User: The target is the activator of HSP90 ATPase from Chryseobacterium, possibly a single domain of it: MEPITIKITILEPLQKVWDYFYHPKHIMKWNFATPNWHCPKASIDFRVGGHFNYRMECRDKSYGYDFAGTIEEIREKEYVRTKLTDGRTVEVFFNELDPEMTEIVQIFEPEHKYSREMQRMAWYAILDRFHKHVENAK
The starting binder is a nanobody, numbered sequentially along its chain: EVQLQASGGGLVQAGGSLRLSCAASRSISDYDAMGWYRQAPGKQRELVASITSDGDTKYPDSVKGRFAISRDNAENTVYLQMNSLKPEDTAVYYCNTKRKFMENFWGQGTQVTVSS

Here is the predicted structure of the unmutated complex.
Amino acid sequence: MEPITIKITILEPLQKVWDYFYHPKHIMKWNFATPNWHCPKASIDFRVGGHFNYRMECRDKSYGYDFAGTIEEIREKEYVRTKLTDGRTVEVFFNELDPEMTEIVQIFEPEHKYSREMQRMAWYAILDRFHKHVENAK
Amino acid sequence: EVQLQASGGGLVQAGGSLRLSCAASRSISDYDAMGWYRQAPGKQRELVASITSDGDTKYPDSVKGRFAISRDNAENTVYLQMNSLKPEDTAVYYCNTKRKFMENFWGQGTQVTVSS
């Protein structure tokens, strides 16, 4: 299935953006699309072949799922490729536009069950929550 | 997107039973889970039952063994069977849909009143 591309510009240095994107304590604060969901637990073994698992739950705990996979490639502060447990590929590019400005480009294979537009909006909402999180952190 | 209509509420004596229905305007198989909630005056809305698309169910201890959720995909309807009703079960009952990536979508409520 054709991948979906989303991107965002963040007014923060590349090192901070990189560190906040892959640190579990930060992931738990931004990795959800809508206020009725949250990410109560995150783990990541940040190395090629490492496993990650981000637990996604409705805040009332009535339903949840794991967003999980394996890291296939890391290029330090440039690029990460992961394979989700269902075989879908996610790629994340980090581009330094200047010393205080970083672009993230995220390319992901969509699920068949949900519309492409719904998935684009949801993945972008998560990325935008990340953007706001990193810019609001001291 | 989906319209949800809860019905089947009413007045019942303690120890009695009621069956609530939640009819959906589109296929309920498109959602990851469905839920029933209740809200008494001055209280927070609380979950009373949920059912996943695979048929797994959850109940809080306050209703476990007395309430049963079920689904009928052919009728696009989710049911809540309420047995051994207590005055404490008096509330407006709501249903919702759950779908990852999305806010929950809520229906209109139906009043259940349990008299002593």
Where does it sit?

Model: The site spans target loops bearing N36, W37, D60 to Y63, E111, K113 and Y114, a strand bearing Y65, and a helix bearing M118, Q119 and A122. All structures and outcomes here are computed by a prediction model, not measured. Each variant is compared with the baseline, the best design so far.

User: Does S to Y at position 50 make a better binder?

Model: No, it is predicted to be far poorer. In CDR2, the binder's S50 only grazes target S62, and with tyrosine no reliable pose emerges. There may be too little room for a ring.

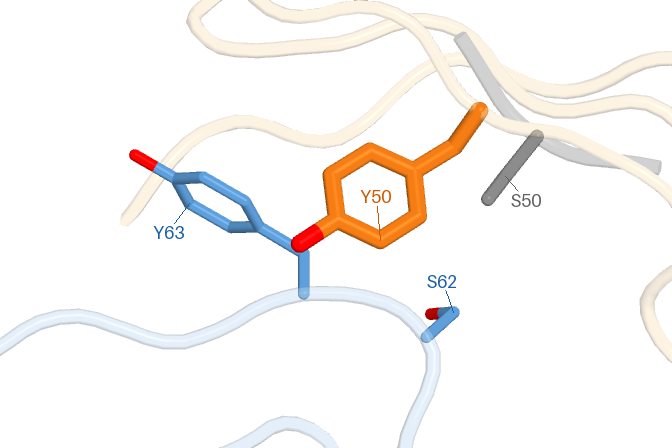
S to Y at position 50 near target S62 and Y63, with the old side chain gray, the new one orange and target residues blue. Only one of the repeated predictions is pictured each time, with dashes for its possible hydrogen bonds; the discussion ignores those that don't recur across predictions.

User: Is N to E at position 104 likely to hurt the interaction?

Model: No, it should help, and this variant becomes the baseline. This CDR3 position gives up its hydrogen bond to target N36. Binder K98 gains packing on target C58, while binder K100 and E103 lose theirs on target W37 and T34. These shifts don't explain the gain.

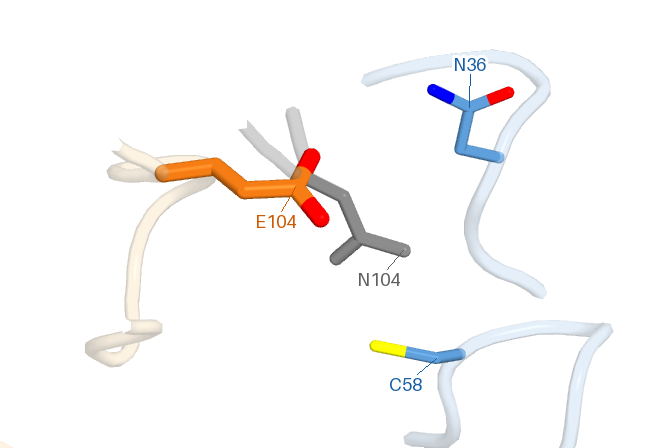
N to E at position 104, with target N36 and C58.

User: Is it bad news to combine Y to K at position 31, S to A at position 50 and K to N at position 58?

Model: Neither good nor bad in the prediction, so the baseline stays. Binder A50 packs on target S62 as the serine does, and N58 hydrogen-bonds to the backbone of target K61. Binder D32, however, loses its contacts with target Y63, K113 and Y114. Gains and losses may cancel.

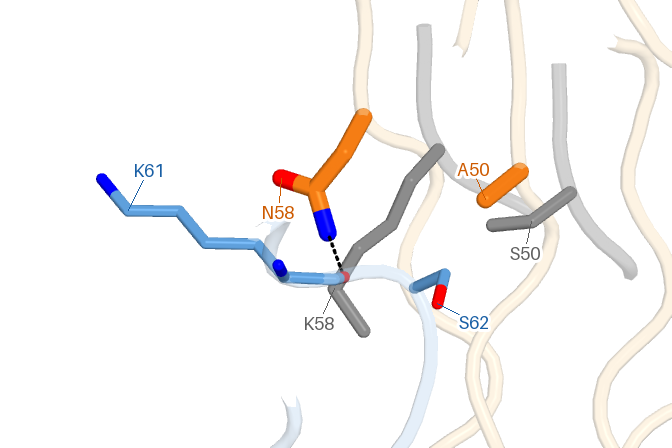
S to A at position 50 and K to N at position 58, with target K61 and S62.

User: Does D to S at position 32 give a better binder?

Model: No, a poorer one is predicted. In CDR1, the binder's D32 forms a salt bridge with target K113, hydrogen-bonds to Y114 and packs on Y63 and Y114. Serine reaches only Y63, so the lost charge and length probably matter.

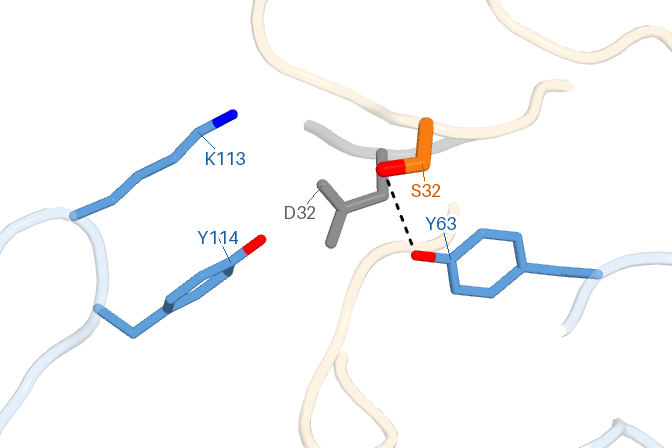
D to S at position 32, with target Y63, K113 and Y114.

User: Would Y to Q at position 31, A to I at position 33 and K to Y at position 58 hurt?

Model: Yes, together they are expected to. Binder I33 packs on target Y63 like the alanine, Q31 stays marginal, and Y58 finds no lasting contact. Binder S50 loses its packing on target S62, though K98 gains a salt bridge to target D60. No single change can be blamed.

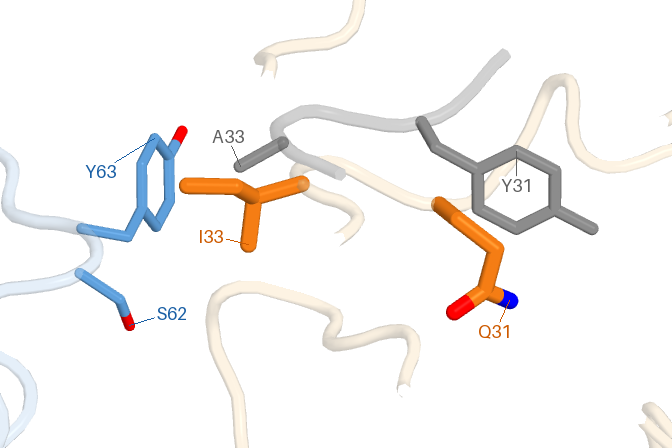
A to I at position 33 and Y to Q at position 31, with target S62 and Y63.

User: Is D to N at position 32 bad news?

Model: Yes, predicted binding weakens. Asparagine has nearly the same shape and hydrogen-bonds to target Y63 and Y114, but forms no salt bridge with K113. Together with the serine result, this suggests the negative charge counts.

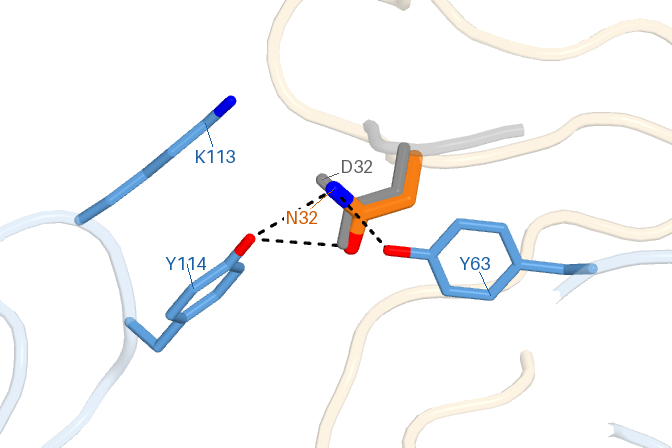
D to N at position 32, with target Y63, K113 and Y114.

User: Is the binder better with R to N at position 99?

Model: Yes, it is predicted to be better, and the change is kept. Both CDR3 side chains pack on target Y114. Binder T52 gains packing on target Y63, while K98 loses it on target C58. A smaller, neutral residue may sit more easily near target K113, though the contacts don't establish that.

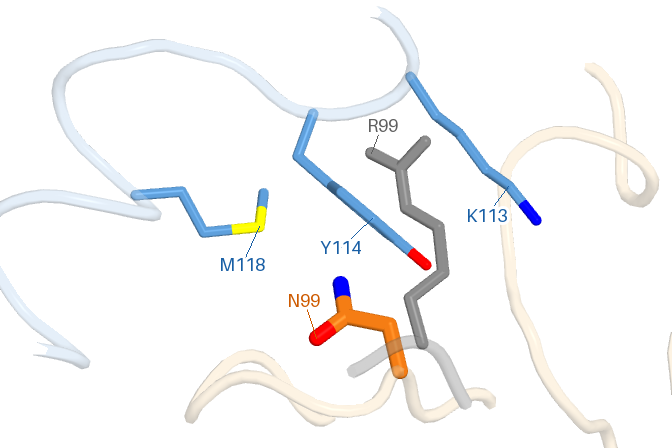
R to N at position 99, with target K113, Y114 and M118.

User: Is K to L at position 100 likely to hurt?

Model: Yes, severely: the model no longer finds a dependable pose. The binder's K100 packs on target Y65 and Y114 and forms a salt bridge with E111. Leucine cannot supply that bridge, which seems to outweigh any repulsion between the lysine and target R88.

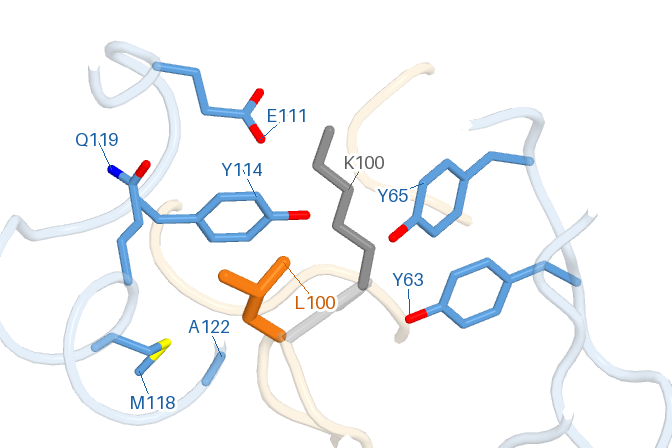
K to L at position 100, with target residues including Y65, E111 and Y114.

User: Is N to F at position 99 bad news?

Model: Yes, the modelled interaction is weaker. Phenylalanine still packs on target Y114, and binder K100 adds contact with target Y63, so lost contacts aren't the cause. Asparagine beating both arginine and phenylalanine hints that bulk is unwelcome.

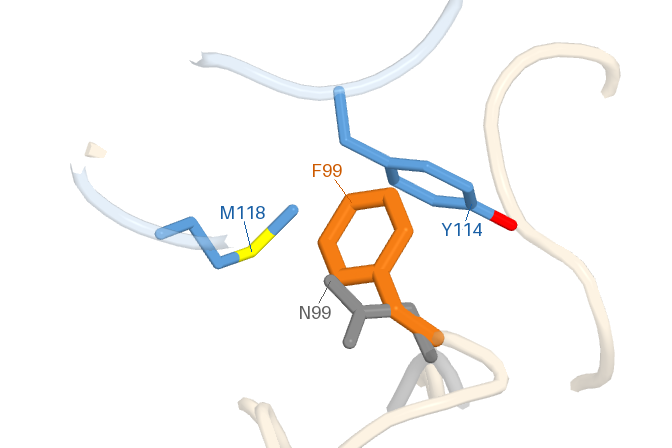
N to F at position 99, with target Y114 and M118.

User: Does M to G at position 102 make a better binder?

Model: Yes, by prediction, and it joins the baseline. The methionine packs on target A33 and T34, whereas glycine only brushes T34 and W37. Binder N99 also loses its packing on target Y114. Lost contact doesn't explain a gain, but glycine may relieve crowding or let CDR3 bend more comfortably.

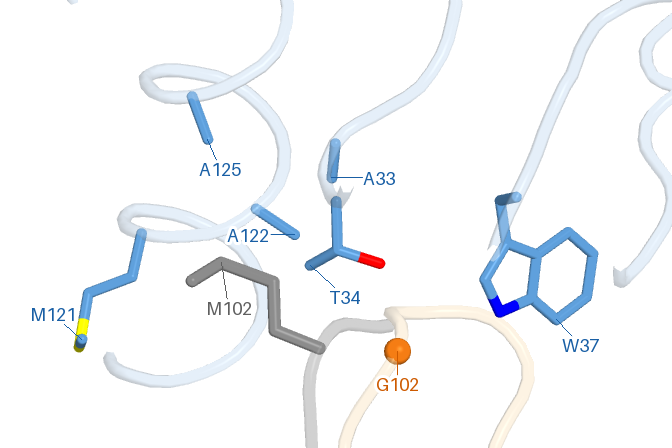
M to G at position 102, with target residues including A33, T34 and W37.

User: Would K to L at position 98 hurt the interaction?

Model: Yes, it likely would. The binder's K98 forms a salt bridge with target D60 and a hydrogen bond with S62. Leucine instead packs on W37, C58 and Y63, apparently a poor trade for those polar links.

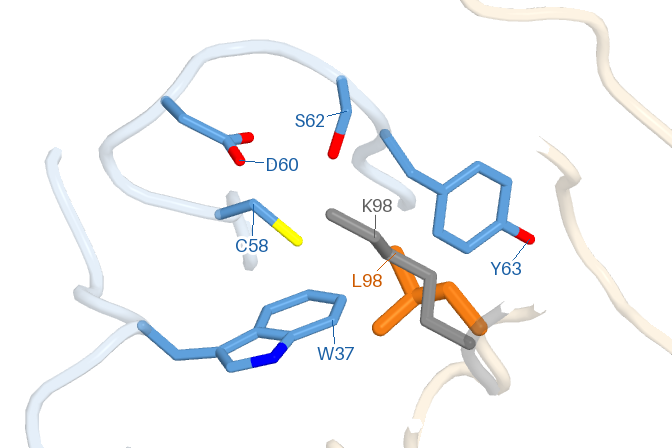
K to L at position 98, with target W37, C58, D60, S62 and Y63.

User: Is K to Y at position 98 bad news?

Model: Yes, very bad for predicted binding. Tyrosine keeps a hydrogen bond to target S62 and packs on Y63, but it too lacks the bridge to D60. Its rigid ring may also fit poorly.

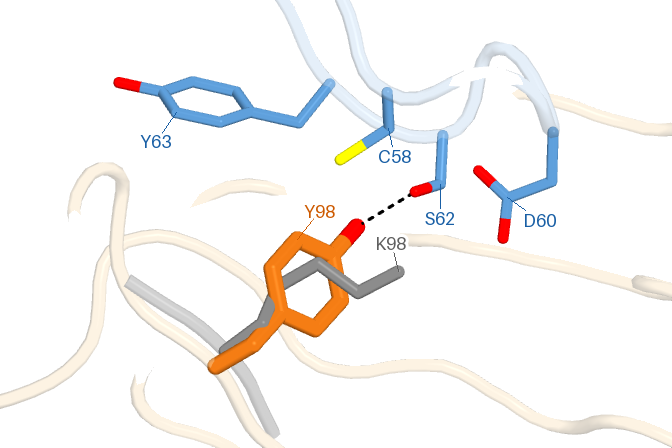
K to Y at position 98, with target C58, D60, S62 and Y63.

User: Is the binder better with N to M at position 99, K to V at position 100 and F to T at position 101?

Model: No, it is computed to be far poorer. All three new residues pack on target Y114, but V100 loses the bridge to target E111, and T101 loses phenylalanine's contact with target Q119. The missing bridge echoes the leucine result at 100, though these changes can't be separated.

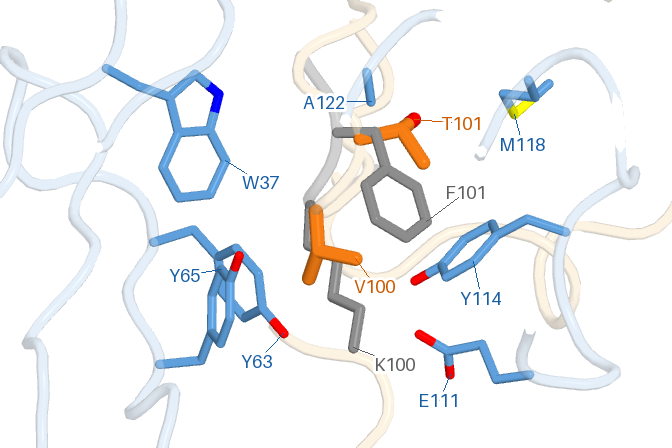
F to T at position 101 and K to V at position 100, with target residues including Y65, E111, Y114 and M118.

User: Is Y to F at position 31 likely to hurt?

Model: No, the predicted interaction stays about the same, and the tyrosine remains. Either ring only skims target K113, so the hydroxyl seems to contribute little.

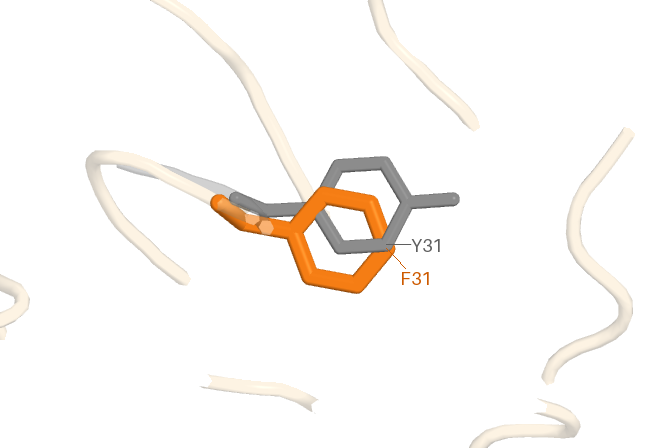
Y to F at position 31, with no target residue close enough to be drawn.

User: Is it bad news to combine Y to F at position 31, T to S at position 52 and S to D at position 53?

Model: No, it is good news in the prediction, and all three are kept. Binder D53 forms a salt bridge with target K113 where serine has no lasting contact, and F31 makes a backbone hydrogen bond to that same lysine. Binder S52 packs on target Y63 as the threonine does. The added bridge is a plausible reason, but no variant isolates it.

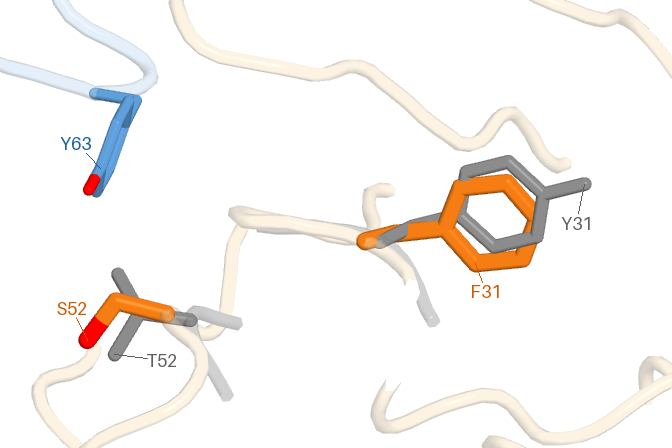
T to S at position 52 and Y to F at position 31, with target Y63.

User: Which design is best overall?

Model: That last variant, which is predicted to bind far better than the start, with a confidently modelled interface. It carries F31, S52, D53, N99, G102 and E104, and here E104 does hydrogen-bond to target N36.

Its sequence is: EVQLQASGGGLVQAGGSLRLSCAASRSISDFDAMGWYRQAPGKQRELVASISDDGDTKYPDSVKGRFAISRDNAENTVYLQMNSLKPEDTAVYYCNTKNKFGEEFWGQGTQVTVSS

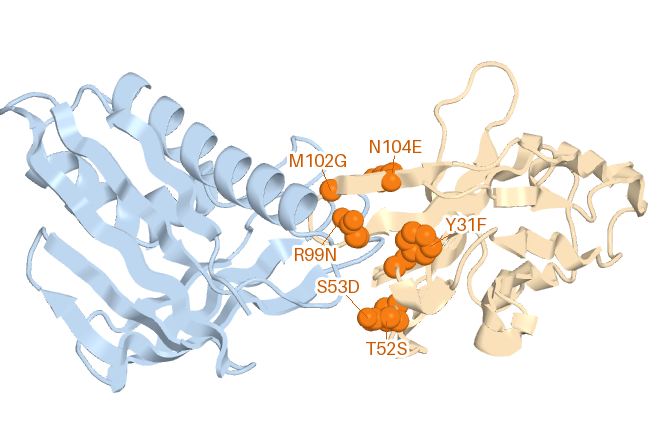
The whole final complex, with the target pale blue, the binder pale orange and side chains that differ from the start as orange spheres.

User: What does this target want from a binder?

Model: The predictions favor matched charges around an aromatic patch: binder lysines at 98 and 100 for target D60 and E111, and aspartate at 32, perhaps also 53, for target K113. Binder A33 and S52 rest on target Y63, while F101 covers target Y114 and the neighboring helix, though neither F101 nor those two are tested alone. The predictions also favor a small residue at binder position 50, asparagine at 99, glycine at 102 and glutamate at 104. They disfavor removing the charge at 32, 98 or 100 and placing an aromatic ring at 50, 98 or 99.